Interviewer: The surface this nanobody covers is a threonine-rich patch of strands and adjoining loops on an Ig-like domain-containing protein from Streptomyces.

The target is: MPDRSRHQNLQPSSAADTHQVVQAVSTTVVTGSPSPSVTGEPVTFTATVSAAPPASGTPTGTVTFDFGDGTTPVVLPLTGGTATTGHACTVAAGCPYTVTANYNGDVNYATSSASIIQTVTPGQV

The starting binder is: QVQLVESGGGLVQAGGSLRLSCAASGFTVSTFTMAWYRQAPGKEREWVAAINGVRGTTKYADSVKGRFTISRDNAKNTVYLQMNSLKPEDTAVYYCYVHVVGDYWGQGTQVTVSA

Predicted starting complex, target first:
């Protein structure tokens, strides 16, 4: 219970404060490298979350990577608006796979998401 | 094989400092987001700090901001947590974490801060 008060920033103001606190729009982009990859090859996925104009800050909080292959989604903290993780397609029937990065929002920025299809080839020579 | 090994925990008086190390193998710390988490007895594991491997950008939980610093040494493939101005509330087992084709946690290192 650590931190919060729940309701955040009412000090020293009363509940009658009419200042609007509207979450700004965020944009999420996800990329993967190498693309394409070989079955079993680790791929690095980076999610980048930015403020959509006219907002100009850097979104904070977490992003959830869902690898679309039945594995458990991974929640990572953003630093400087980005998070980077690794994944490999190890089940032939689950390749190619769709990777979704879901930005979970913060006090200032609404959620957003993006997806890519990671193309995976058999062990080519 | 991905492996994380923490060290540097111990007993320290309030106001003191400790530096935790997380030695990594099986991946390079310069590639992936890495994080420190902690778990106090009877509580859920909570996030403390993170560093992006490529950009080196950092972020901290509000409870440690200004007191803790996450950093890395790419040549040693190691991530650090410098903990200053320690409080009894910082008492916990500290874990480093990465996701690379799976979730990897270190074994944990105990930090105990006496009043």
């Amino acid at each position: 219970m650590p931190d919060r008060s729940r309701h955040q920033n009412l000090q020293p103001s009363s509940a009658a404060d009419t200042h609007q606190v509207v979450q700004a729009v965020s944009t999420t982009v996800v990329t993967g490298s190498p693309s394409p990859s070989v079955t079993g090859e680790p791929v690095t996925f980076t999610a980048t979350v930015s403020a959509a104009p006219p907002a100009s800050g850097t979104p904070t909080g977490t992003v959830t990577f869902d690898f679309g292959d039945g594995t458990t989604p991974v929640v990572l903290p953003l630093t400087g608006g980005t998070a980077t993780t690794g994944h490999a397609c190890t089940v032939a029937a689950g390749c190619p796979y769709t990777v979704t990065a879901n930005y979970n929002g913060d006090v200032n920025y609404a959620t957003s998401s993006a997806s890519i299809i990671q193309t995976v080839t058999p062990g080519q020579v | 094989q991905v492996q994380l090994v923490e060290s540097g925990g111990g007993l320290v008086q309030a106001g003191g400092s400790l530096r935790l190390s997380c030695a990594a193998s099986g991946f390079t710390v310069s590639t992936f987001t890495m994080a420190w988490y902690r778990q106090a007895p009877g509580k859920e594991r909570e996030w403390v700090a993170a560093i992006n491997g490529v950009r080196g950008t950092t972020k901290y939980a509000d409870s440690v901001k200004g007191r803790f610093t996450i950093s890395r040494d790419n040549a040693k493939n190691t991530v650090y947590l410098q903990m200053n101005s320690l409080k009894p509330e910082d008492t916990a087992v500290y874990y480093c974490y990465v996701h690379v084709v799976g979730d990897y946690w270190g074994q944990g290192t105990q930090v105990t801060v006496s009043a």

How do they meet?

Designer: The binder's CDR1 lies against target T84 to G86, CDR2 meets the loop around T79, and CDR3 runs beside G86 to A88. Framework residue W47 rests on target P77. Numbering is sequential along each chain, not an antibody scheme. All structures and effects here are computed, with each predicted interface scored rather than measured. Each trial is compared with the baseline, the best design so far.

Interviewer: If we swap in K59R, does the binder hold the target any differently?

Designer: Yes, it is predicted to lose much of its hold. In CDR2, K59 rests against target T60 and T79, while the arginine variant finds no reliable placement. The charge is unchanged, so the bulkier tip may be the difficulty.

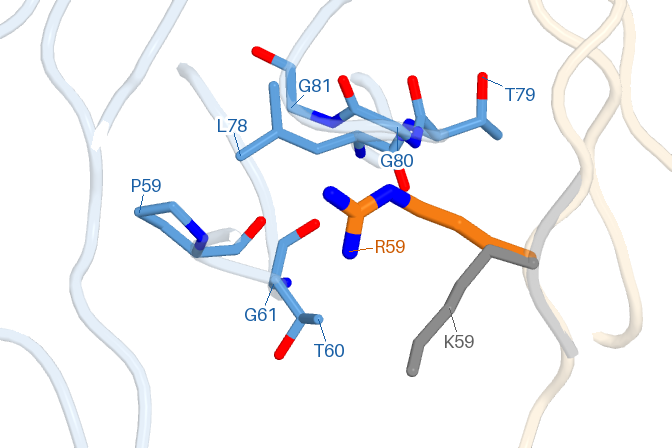
K59R laid onto the earlier pose near target T60, L78 and T79, with the old side chain gray, the new one orange and target residues blue. Each close-up shows one of several predicted models, with close polar atoms joined by dashes; the text goes by what most predictions agree on, which may be fewer bonds.

Interviewer: Does T31K loosen the hold?

Designer: No, the predicted hold becomes firmer, making this the baseline. Either residue at this CDR1 position only grazes target T44 and T84, so local contacts don't explain the gain. Elsewhere, binder V100 gains backbone hydrogen bonds with target G86 and H87, V101 loses its bond to G86, and binder F32 leaves target T44 and T84.

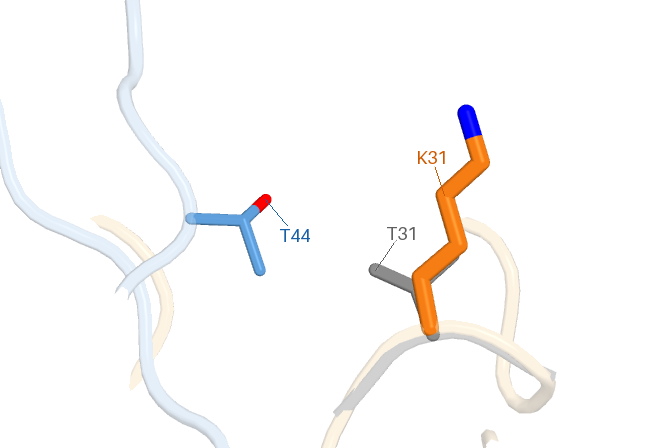
T31K beside target T44.

Interviewer: Does K59S reduce binding?

Designer: No, it greatly increases predicted binding and joins the baseline. Serine gives up lysine's contact with target T60, still touches T79, and adds a hydrogen bond to the L78 backbone. Taken with the arginine result, this suggests a short polar side chain fits beside this loop better than a long charged one.

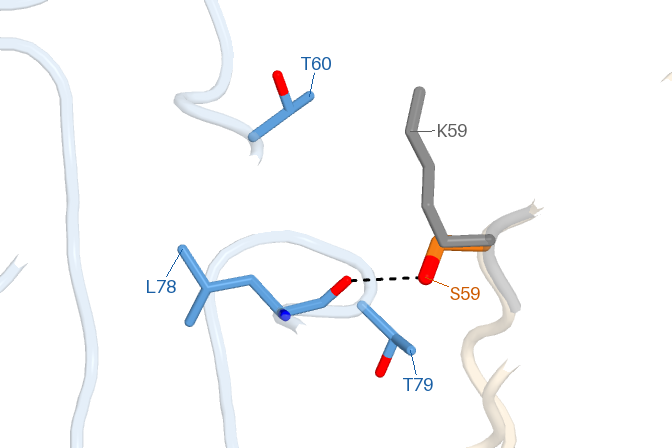
K59S with target T60, L78 and T79.

Interviewer: Does F32H+Y97M do anything to binding?

Designer: Yes, it sharply weakens predicted binding. In the baseline, F32 of CDR1 lies on target T85 and G86, and Y97 of CDR3 lies on L76. With both replaced, no convincing complex emerges. Each substitution removes a large aromatic surface, but this trial cannot divide the blame.

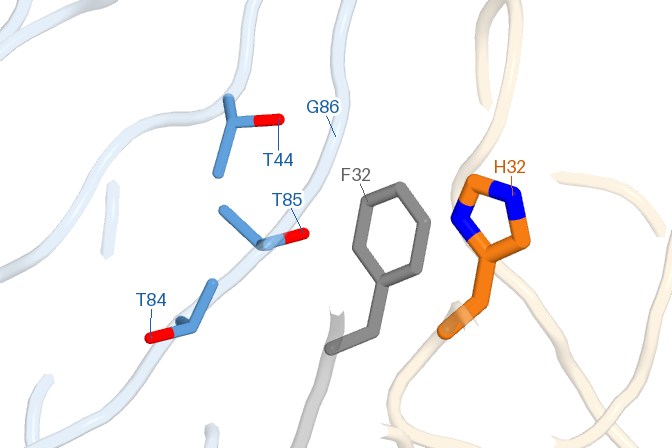
F32H near target T44, T84, T85 and G86.

Interviewer: With I51Y+V101D, does the binder hold on any differently?

Designer: Not really; the prediction is about the same, and the baseline stays. Position 51 in CDR2 only brushes target T79 either way. In this comparison, baseline V101 in CDR3 touches target P42, H87 and A88 and has its backbone bond to G86, whereas aspartate makes no lasting contact. Binder N52 also loses a bond to T79, while V54 gains contact with T84. The valine may be dispensable, or the changes may offset each other.

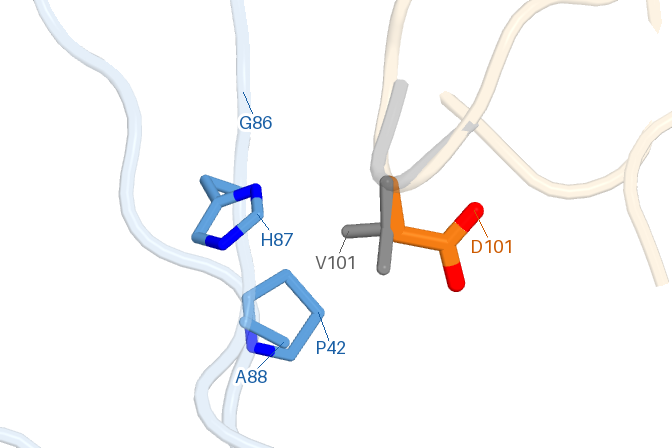
V101D near target P42, G86, H87 and A88.

Interviewer: Is the hold any looser with H99Y?

Designer: Yes, the predicted hold is greatly reduced. H99 in CDR3 sits against target V74 and hydrogen-bonds with T85 and G86, largely through backbone atoms. Tyrosine merely skims T71, G86 and H87, and binder Y97 loses target L76. The larger ring probably cannot fit where histidine does, pulling the backbones apart.

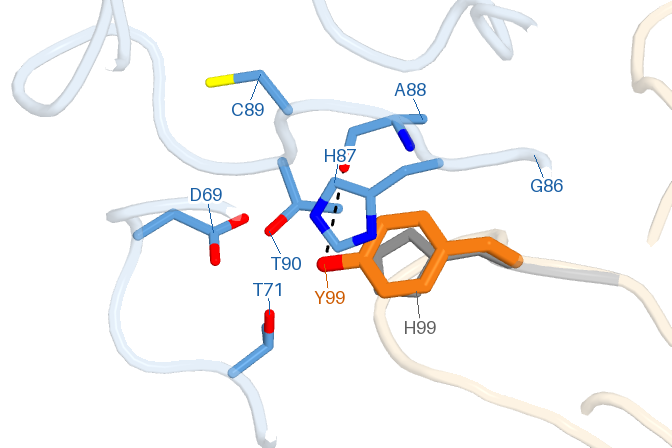
H99Y near target T71, G86 and H87, with the old binder laid onto the new pose.

Interviewer: Does T57G reduce binding?

Designer: Yes, predicted binding falls steeply. T57 in CDR2 makes several hydrogen bonds with target T79 and nestles against T79 and G80. The glycine variant has no dependable pose. Removing the side chain takes away packing and frees the backbone, which may unsettle this part of CDR2.

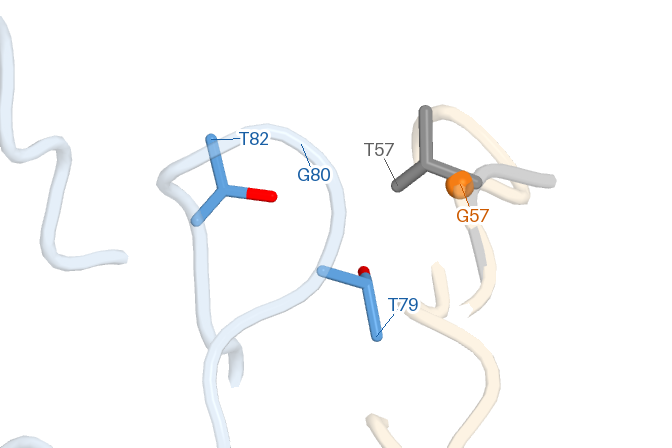
T57G laid onto the earlier pose near target T79, G80 and T82.

Interviewer: Does N52R+T57V affect binding at all?

Designer: Yes, it weakens predicted binding, and the binder docks differently. In CDR2, N52 originally hydrogen-bonds with target T79, T82 and T84. Arginine instead touches P34, bonds to the P36 backbone and forms a salt bridge with E41, while V57 makes no consistent contact. Those new interactions apparently don't repay the loss of the original ones, though neither substitution is isolated here.

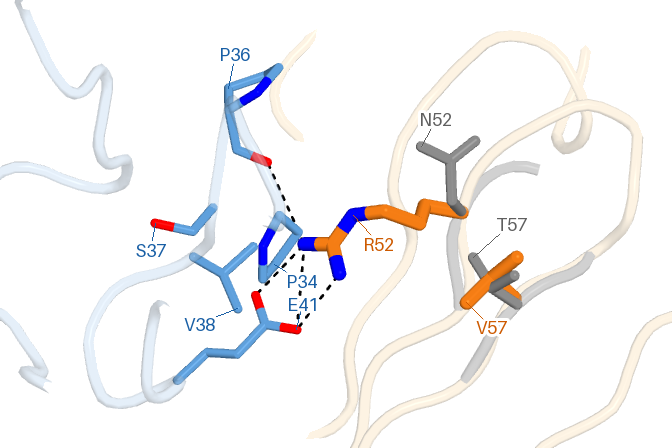
N52R+T57V near target P34, P36 and E41, with the old binder laid onto the new pose.

Interviewer: If we swap in F32K, does the hold change?

Designer: Yes, the binder is expected to hold far less well, and its placement becomes uncertain. Lysine replaces the ring that covers target T85 and G86 with a flexible, charged chain. Glycine has no side chain and leaves a flat patch, which plausibly suits a broad aromatic face.

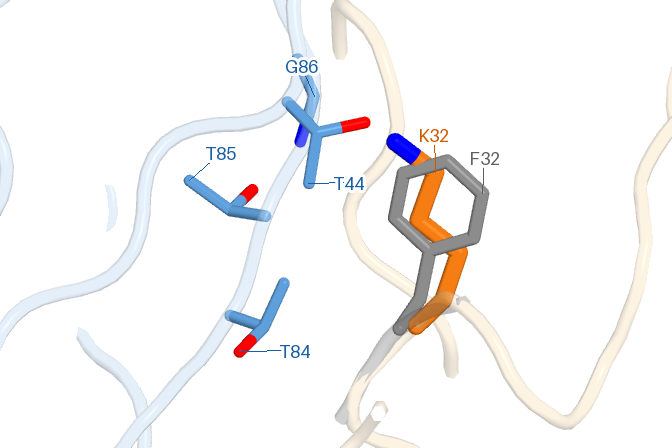
F32K laid onto the earlier pose near target T44, T84, T85 and G86.

Interviewer: Does V101P loosen the hold?

Designer: Yes, severely in the prediction, which yields no credible pose. Proline lacks the backbone NH that valine can offer target G86. But the aspartate variant loses steady contact here at little apparent cost, so I suspect proline's rigid ring also distorts CDR3.

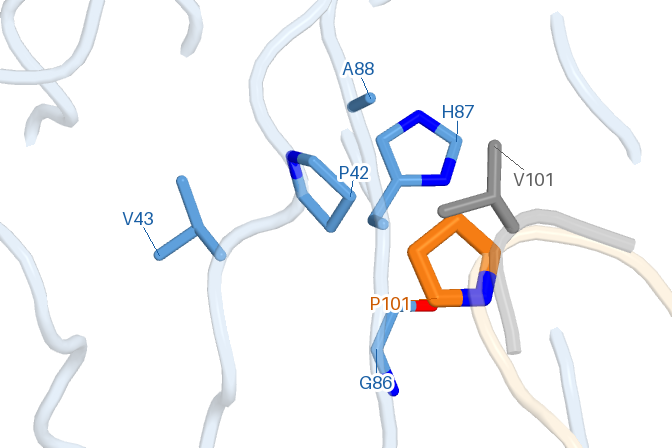
V101P laid onto the earlier pose near target P42, G86, H87 and A88.

Interviewer: Does D103M reduce binding?

Designer: Yes, predicted binding drops a long way. D103 in CDR3 hardly reaches target V74. Methionine settles against T72, and binder H99 gains a hydrogen bond to T85. These added contacts don't explain the loss; the aspartate might help shape its own loop.

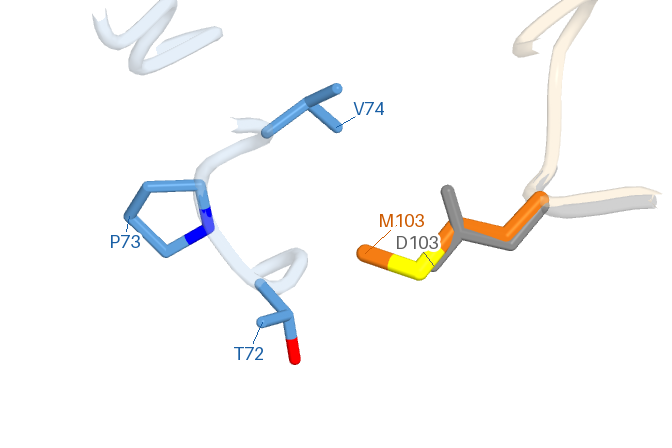
D103M beside target T72, P73 and V74.

Interviewer: Does A50P do anything to binding?

Designer: Yes, it weakens predicted binding. Both residues at this CDR2 position rest on target P77, and binder T33 even gains packing against T84. The contacts offer no clear cause, although proline could strain the binder strand leading into the loop.

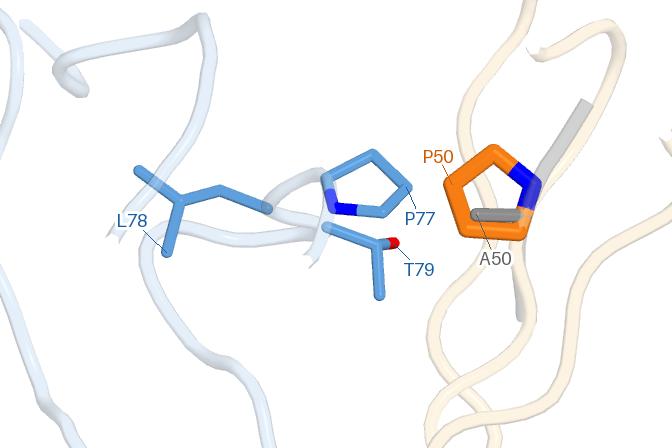
A50P beside target P77, L78 and T79.

Interviewer: With T57L, does the binder hold on any differently?

Designer: Not really; the predicted hold is much as before, so the baseline keeps threonine. Leucine loses the side-chain hydrogen bonds but retains the backbone bond to target T79 and the packing on T79 and G80. Binder F32, T33 and N52 gain contact with target T84, P77 and T79, respectively. Compared with glycine, this suggests that filling the space matters more than having a hydroxyl.

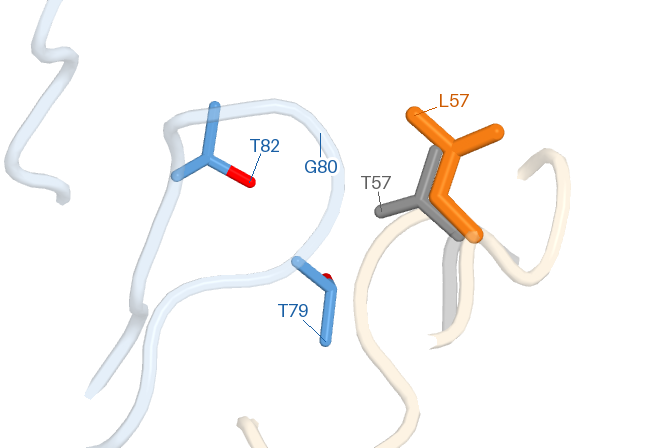
T57L with target T79, G80 and T82.

Interviewer: Does Y97V make the hold any weaker?

Designer: Yes, the computed hold is far weaker, with no trustworthy pose. Tyrosine reaches target L76, and valine is probably too short to cover that hydrophobic side chain. The earlier pair containing methionine here is also consistent with a need for the ring.

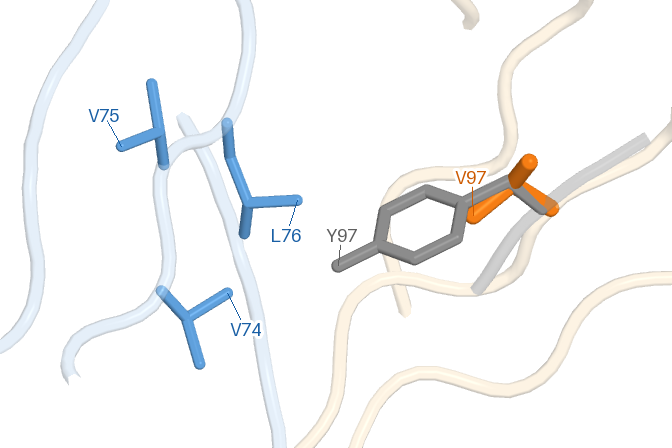
Y97V laid onto the earlier pose near target V74, V75 and L76.

Interviewer: Does T33R reduce binding?

Designer: Yes, it cuts predicted binding heavily. T33 in CDR1 hydrogen-bonds to the backbone of target T84 through both its own backbone and its side chain. With arginine, the binder finds no settled position. Such close pairing likely leaves little room for a long side chain.

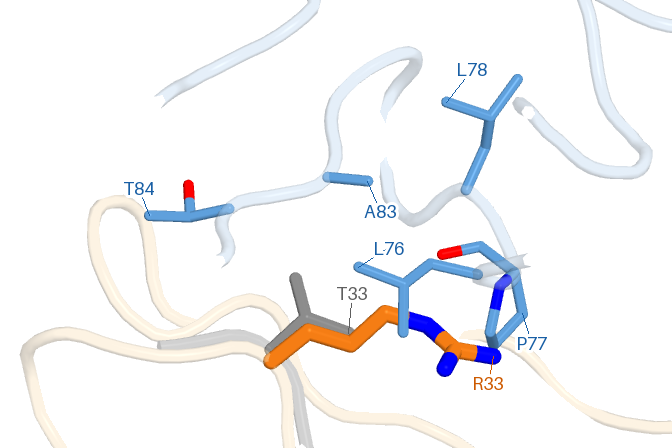
T33R laid onto the earlier pose near target P77, A83 and T84.

Interviewer: Does N52L change binding at all?

Designer: Yes, it is predicted to weaken it greatly, leaving the pose unresolved. Leucine is close to asparagine in size but cannot make its side-chain hydrogen bonds to target T82 and T84. Together with the arginine pair, that points to a compact polar residue here.

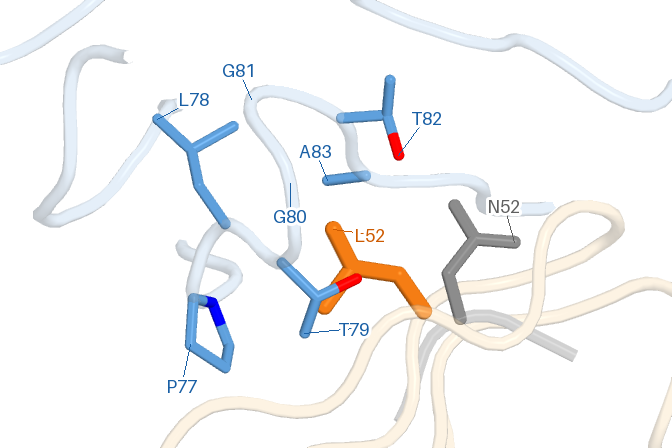
N52L laid onto the earlier pose near target T79, G80 and T82.

Interviewer: If we swap in F32Y+V54Q, does the hold change?

Designer: Yes, the binder is predicted to hold on better, and both substitutions enter the baseline. Y32 keeps an aromatic face on target T85 and G86. In CDR2, V54 only grazes target T84, and glutamine makes no persistent contact. Binder T33 gains packing on target P77, N52 gains packing on T79, and H99 adds a hydrogen bond to T85, while T57 loses its side-chain bonds to T79. Neither substitution can take the credit alone.

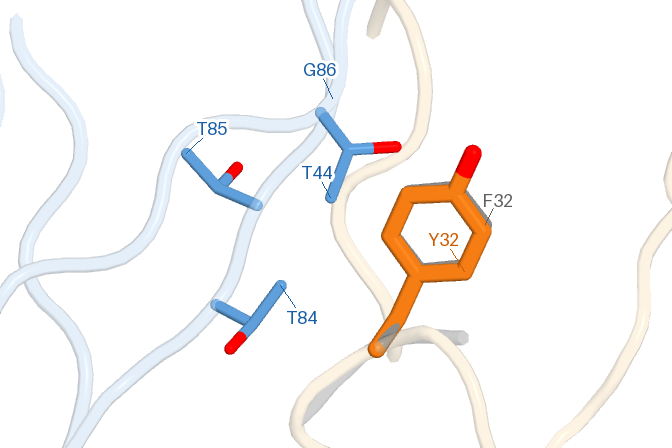
F32Y with target T44, T84, T85 and G86.

Interviewer: Which design comes out best overall?

Designer: The one carrying T31K+F32Y+V54Q+K59S. It is predicted to bind far better than the start, with a confidently modelled interface.

Its sequence is: QVQLVESGGGLVQAGGSLRLSCAASGFTVSKYTMAWYRQAPGKEREWVAAINGQRGTTSYADSVKGRFTISRDNAKNTVYLQMNSLKPEDTAVYYCYVHVVGDYWGQGTQVTVSA

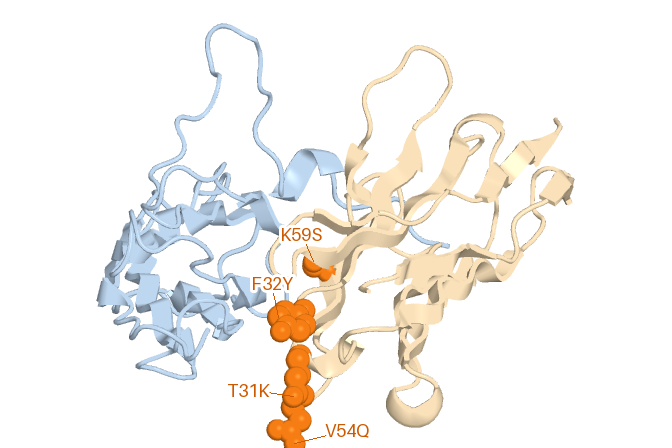
The whole final complex, with the target pale blue, the binder pale orange and side chains that differ from the start as orange spheres.

Interviewer: What does this target want from a binder?

Designer: The predictions favor close backbone pairing along target T84 to G86, supported by a small threonine at binder position 33, histidine at 99 and phenylalanine or tyrosine at 32. Beside that stretch, they favor binder Y97 over target L76, with W47 and A50 against target P77.

Around the target's T79 loop, they favor compact polar residues: binder S59 for the L78 backbone, and N52 for T82 and T84. Binder position 57 seems to need a side chain that packs on T79, with threonine or leucine both serving. Lysine at 31 and aspartate at 103 are also preferred, despite scarcely touching the target.

The predictions argue against long charged side chains at binder positions 32, 33 and 59, tyrosine at 99, valine at 97, leucine at 52, glycine at 57, and proline at 50 or 101. They favor preserving the close fit over simply adding contacts.